# A nanobody on the GH43 C-terminal domain: reading an acidic, strand-built surface

The surface covered here is built mostly from β-strands and loops, and it is crowded with acids. Aspartates and glutamates sit among isoleucines, tyrosines and a phenylalanine, so a binder meets negative charge and greasy patches side by side. The target is a glycoside hydrolase family 43 C-terminal domain-containing protein from Bacteroides caecigallinarum, and the binder is a nanobody, a single antibody domain with three variable loops (CDR1 to CDR3).

Target sequence: MMKLKNYLIWGLLSLFMVSLSSCSDDDKDLGSSSDLVGNWELISSHYYIKINGQIIDEERDFDLGDVIRFNSDGTIYEDGDVAQWSYEGGQIRLEYDGEVNYVPVKSLTSSRLEIEFTEKGTEDGATYEYYENMVYKKISD

Starting binder: QVQLQESGGGLVQPGGSLRLSCAASGSVRKIRLTGWYRQPPGKQREWVATINRKDDTKYADSVKGRFAISRDNAKNTVYLQMNDLKPEDTAVYYCNAVMRYRQSWGQGTQVTVSS

Residues are numbered sequentially along each chain. Nothing here was measured in a lab: the structures come from a prediction model, and each edit is judged by how that model scores the interface.

In the starting model, binder residues R29, R32, R53 and R100 form salt bridges with target acids, while W47 covers target I51 and I56. Each step edits the reference, meaning the best design so far.

## CDR1 beside D57 and D79

Step 1 is K30N. In the reference, K30 in CDR1 lies against target D79 without a salt bridge. The edit leaves predicted affinity about where it was, so K30 stays. N30 still touches D79 and adds a hydrogen bond to D81, while N52 in CDR2 loses its contact with D57. One plausible reading is that the small gain and the small loss cancel.

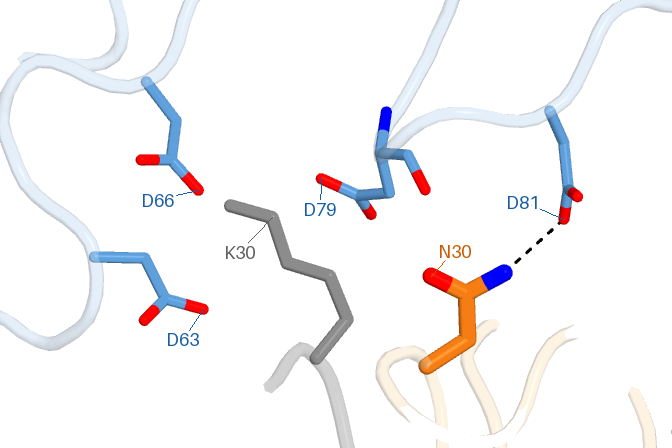
K30N beside target residues D63, D66, D79 and D81, with the old side chain in gray, the new one in orange and the target's residues in blue. Here and below, any dashes link polar atoms that lie close in one sampled model; the description keeps to bonds found in a majority of the models.

Step 2 is R29F + L33T, both in CDR1. R29 makes a salt bridge with target D79, and L33 rests on D57. The pair is inferior by the score, and the reference is unchanged. F29 still touches D79 but cannot pair with its charge, which probably costs something. T33 gains a hydrogen bond to D57, so the loss is harder to pin on that edit, though the two are not separated.

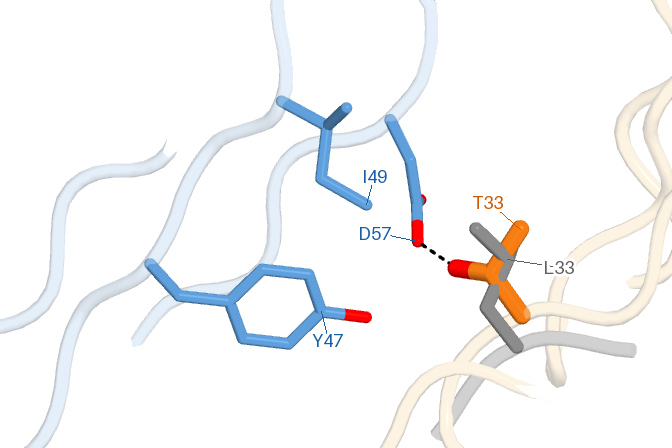
L33T beside target residues Y47, I49 and D57.

## CDR2 and CDR3 among the acids

Step 3 is R53Y + Y101H. R53 in CDR2 bridges target E59 and D63, and Y101 in CDR3 leans on L94. The pair is predicted to boost binding and becomes the reference. The pose shifts: Y53 hydrogen-bonds to E59, and H101 hydrogen-bonds to E78, with its backbone bonding to E132. Binder K30 now pairs with D63, and R32 trades E132 for E59 and D63, while R29 lets go of D79. The likely gain is that polar aromatic side chains serve some acids while nearby basic residues take over the charge pairing. Which edit matters more is unknown.

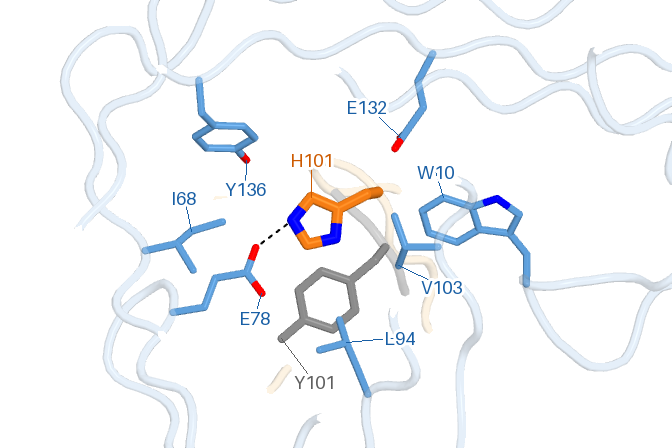
Y101H among target residues W10, I68, E78, L94, V103, E132 and Y136.

Step 4 is L33I + R102G. L33 still rests on target D57, and R102 in CDR3 now forms salt bridges with D79 and D81 and a hydrogen bond to Y96. The modelled interaction gets far weaker, and the reference stands. The model no longer places the binder with confidence, so there are no new contacts to read. Glycine has no side chain to replace arginine's charge, a likely part of the problem, but L33I is not ruled out.

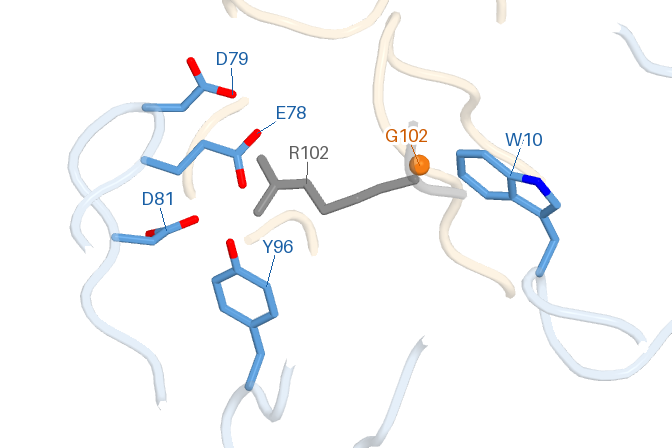
R102G near target residues W10, E78, D79, D81 and Y96, with the variant laid onto the earlier design's pose.

Step 5 is M99V + H101Q, both in CDR3. M99 only grazes target Y130 and E132, whereas H101 bonds to E78 and E132. Predicted affinity falls sharply, and neither edit is kept. Again the placement is too uncertain to yield contacts. Glutamine can also hydrogen-bond, so lost polarity alone does not account for the drop.

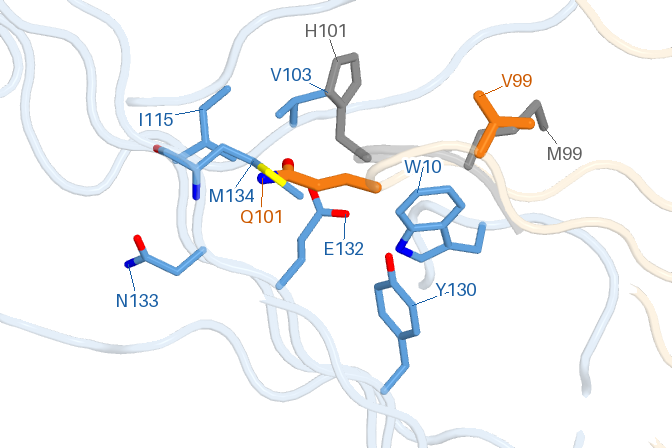
M99V and H101Q near target residues W10, V103, I115, Y130, E132, N133 and M134, with the variant laid onto the earlier design's pose.

## CDR1 and CDR3 from F62 to Y96

Step 6 is R32K alone. R32 in CDR1 lies on target Y47 and F62 and forms salt bridges with E59 and D63. The edit is predicted to diminish binding, and R32 remains. K32 keeps Y47, F62 and D63 but loses E59, which binder K54 picks up instead, and R102 loses its hydrogen bond to Y96. Arginine's broader charged group may simply be better at serving two acids at once.

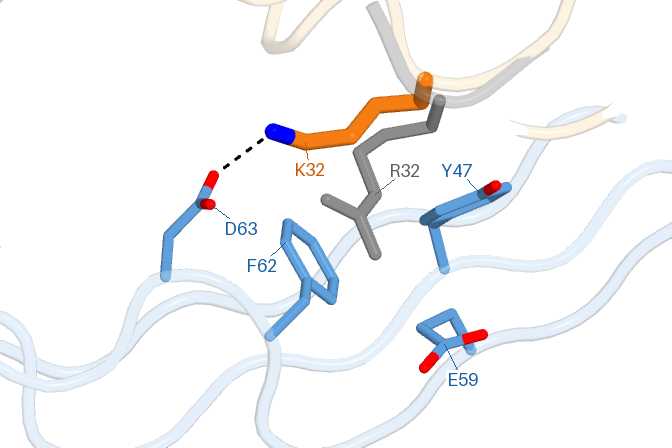
R32K beside target residues Y47, E59, F62 and D63.

Step 7 is R102F, also alone. R102 holds target D79 and D81 through salt bridges and also contacts Y96. By the score the edit is far inferior, and the reference does not move. The binder's placement becomes uncertain. With no partner edit to share the blame, the drop belongs to this swap, and the likely reason is that phenylalanine brings no positive charge to a spot lined with aspartates.

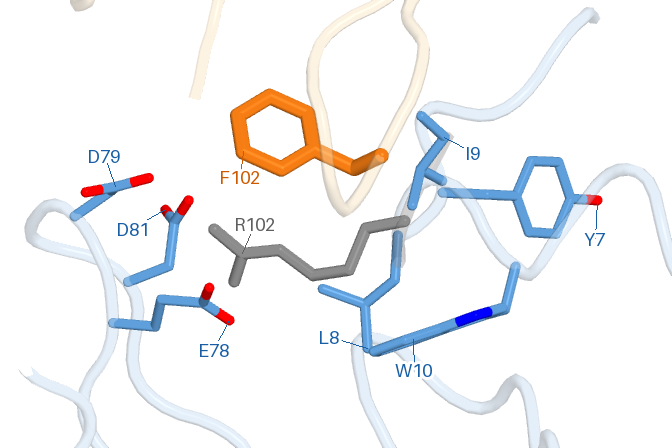
R102F near target residues Y7, L8, I9, W10, E78, D79 and D81.

Step 8 is R32K + Q103H. R32 has the contacts described in step 6, and Q103 in CDR3 touches target W10. The modelled interaction gets weaker, and the pair is dropped. K32 again keeps D63 but not E59, H103 moves from W10 to L8, and R100 loses a hydrogen bond to Y136. Since R32K alone also scores worse, the lost E59 pairing may be enough to explain this, and the effect of Q103H stays unclear.

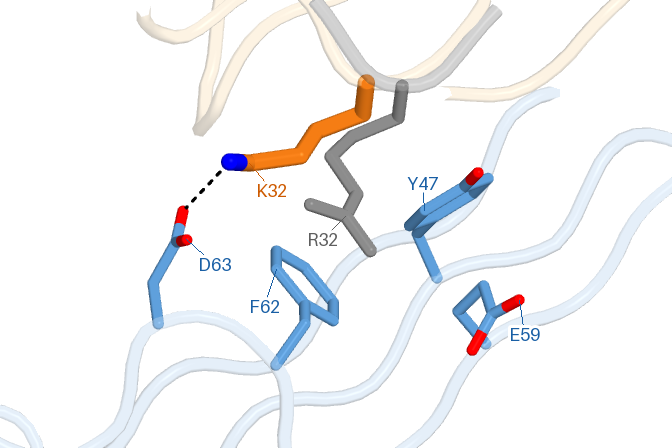
R32K, from the pair with Q103H, beside target residues Y47, E59, F62 and D63.

Step 9 is K30S. K30 now forms salt bridges with target D63 and D66 and touches D79. Predicted affinity rises, and S30 enters the reference. The contacts don't explain why: S30 keeps only the touch on D79, both salt bridges go, and K58 loses a hydrogen bond to the backbone of I56. What the result does suggest is that a positive charge at position 30 is dispensable.

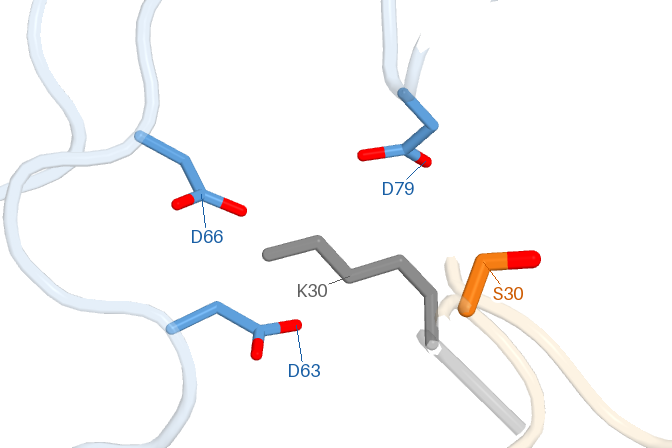
K30S beside target residues D63, D66 and D79.

## CDR2 over I51 and I56

Step 10 is T50F + K58V. T50 just reaches target I56, and K58 lies against the same residue. The pair is far inferior by the score, and the reference holds. The pose shifts. F50 covers I51, and V58 spreads over I51, Q54 and I56, but S27 loses D81, S30 loses D79 and R32 loses D63. The extra greasy contact probably does not repay those lost polar and charged ones.

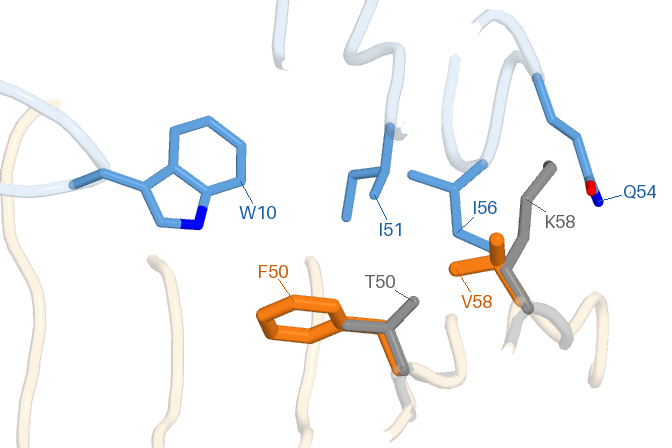
T50F and K58V over target residues W10, I51, Q54 and I56, with the old binder laid onto the new pose.

## CDR3 between Y96 and Y130

Step 11 is R32K + H101Y. R32 touches target Y47 and F62 and pairs with D63, while H101 bonds to E78 and E132 and rests on V103. The pair is predicted to diminish binding greatly, and neither edit is carried forward. In a shifted pose, Y101 sits on L94 and V103 without any hydrogen bond to the two glutamates, and K32 pairs with D63 and E132. Losing the polar contacts of H101 is a reasonable suspect.

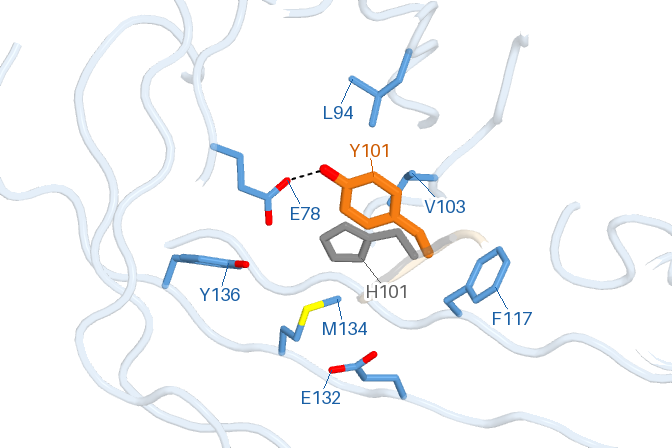
H101Y among target residues E78, L94, V103, F117, E132, M134 and Y136.

Step 12 is T50L + R102K. T50 still only grazes target I56, and R102 bridges D79 and D81 and contacts Y96. Predicted affinity drops a long way, and the reference is retained. L50 settles on I56, but K102 keeps only the D81 salt bridge. That fits the idea that charge alone is not enough at 102 and that arginine's reach matters, although T50L may share the blame.

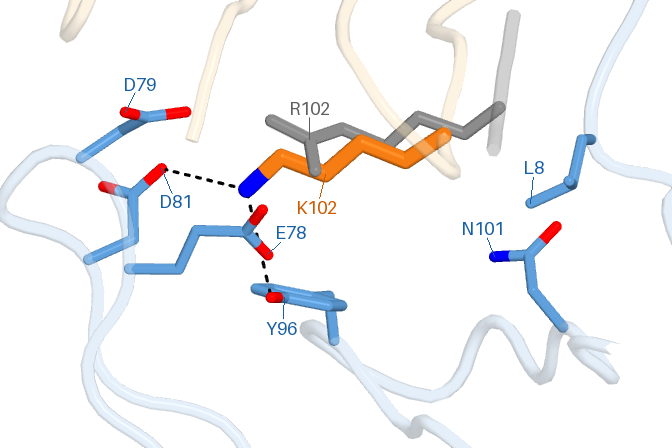
R102K beside target residues L8, E78, D79, D81, Y96 and N101.

Step 13 is R32K + H101R. The starting contacts are those of step 11. The modelled interaction becomes much weaker, and the reference survives. Yet R101 forms salt bridges with both E78 and E132, and K32 keeps D63. Y53 loses its hydrogen bond to E59, but the contacts don't really account for so large a fall.

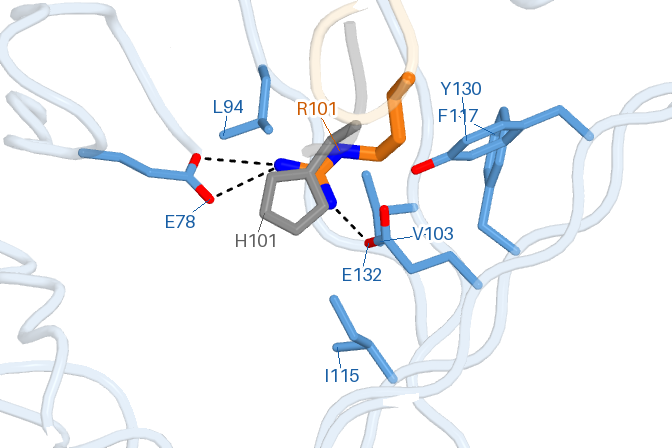
H101R among target residues E78, L94, V103, I115, F117, Y130 and E132.

Step 14 is S30W + R100S. S30 touches target D79, and R100 in CDR3 forms salt bridges with D63, D66 and D79 while lying on F62 and M134. The pair is predicted to weaken binding severely, so both old residues stay. The placement is no longer confident. Serine is too short and uncharged to replace arginine here, a likely cause, but the bulky W30 could also contribute.

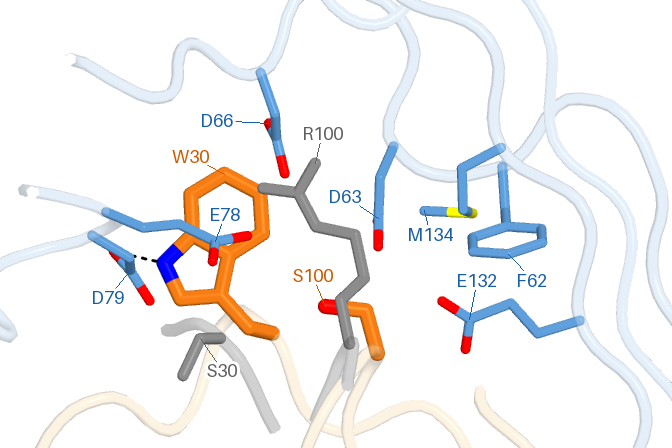
S30W and R100S near target residues F62, D63, D66, E78, D79, E132 and M134.

Step 15 is R32K + R100F. R32 pairs with target D63, and R100 has the contacts given in step 14. By the score this is far inferior, and the reference is kept. Confidence in the placement is lost once more. Phenylalanine could suit F62 and M134, but it leaves three aspartates without their partner, which probably hurts.

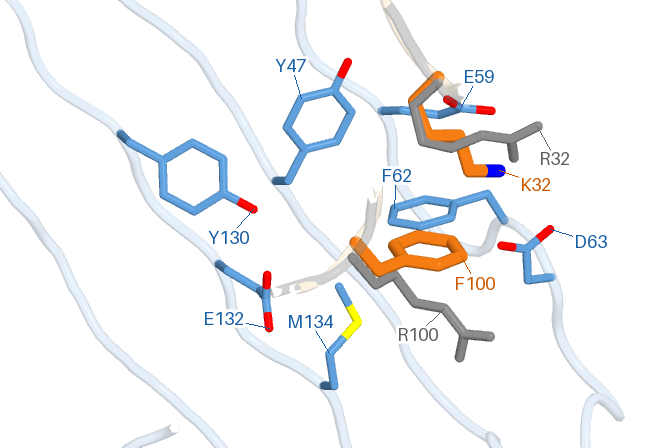
R32K and R100F near target residues Y47, E59, F62, D63, Y130, E132 and M134, with the variant laid onto the earlier design's pose.

Step 16 is R32K + V98I. R32 has the same contacts as before, and V98 in CDR3 rests on target I49. The pair is superior by the score and becomes the reference. K32 keeps Y47, F62 and D63, I98 moves onto Y130, and N52 gains a hydrogen bond to E59. Less helpfully, binder D56 now sits near E59, with like charges. The larger I98 against an aromatic ring may be what helps, but V98I was never tried alone.

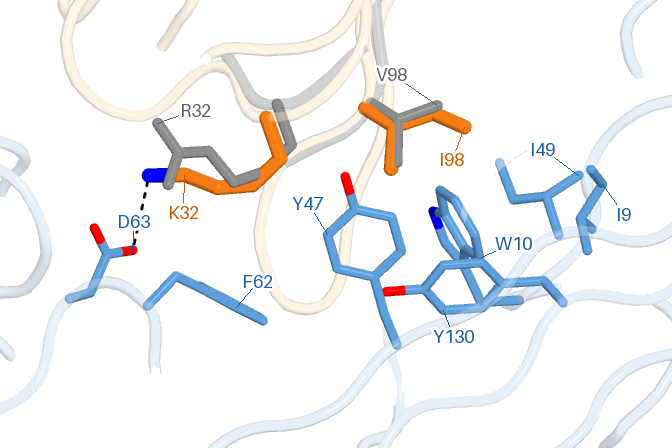
R32K and V98I among target residues I9, W10, Y47, I49, F62, D63 and Y130.

The design from step 16 is the overall best, and its predicted binding is far stronger than the starting design's.

Final binder: QVQLQESGGGLVQPGGSLRLSCAASGSVRSIKLTGWYRQPPGKQREWVATINYKDDTKYADSVKGRFAISRDNAKNTVYLQMNDLKPEDTAVYYCNAIMRHRQSWGQGTQVTVSS

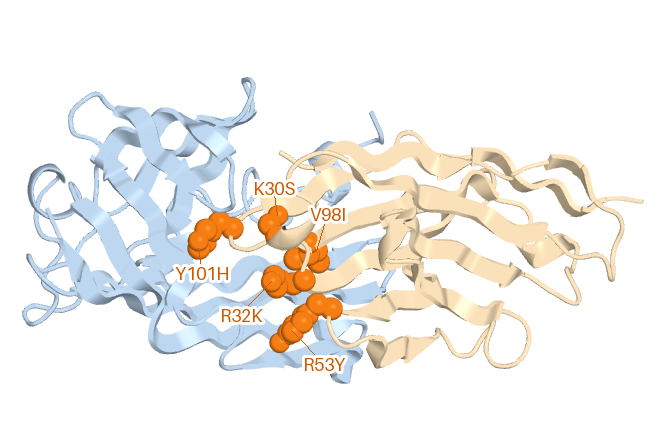
The whole final complex, with the target in pale blue, the binder in pale orange and the side chains that differ from the start as orange spheres.

## What this target wants from a binder

The predictions favor long, positively charged side chains in CDR3 facing the acids. R102 is the clearest case: phenylalanine alone is far worse, and glycine and lysine each appear in far worse pairs. R100, which reaches D63, D66, E78 and D79 in the final model, looks similar, though its serine and phenylalanine variants were only tried alongside other edits.

Position 101 favors histidine, which bonds to E78 and E132. Glutamine, tyrosine and arginine all fall far behind, each with a partner edit. Position 53 seems to suit tyrosine against E59, though it arrived together with H101.

Position 32 needs a positive charge near D63 with enough length to lie on Y47 and F62. Arginine beats lysine when swapped alone, yet lysine sits in the best design beside I98, so the choice may depend on its surroundings. At position 30, small serine is favored over lysine, and tryptophan appears only in a far worse pair.

Around I51 and I56, W47 already supplies the greasy contact. Large hydrophobic residues at position 50 are best avoided, with the caveat that both were tested in pairs. The broader caution is not to trade contacts with the acids for extra grease, nor to assume that every added salt bridge helps.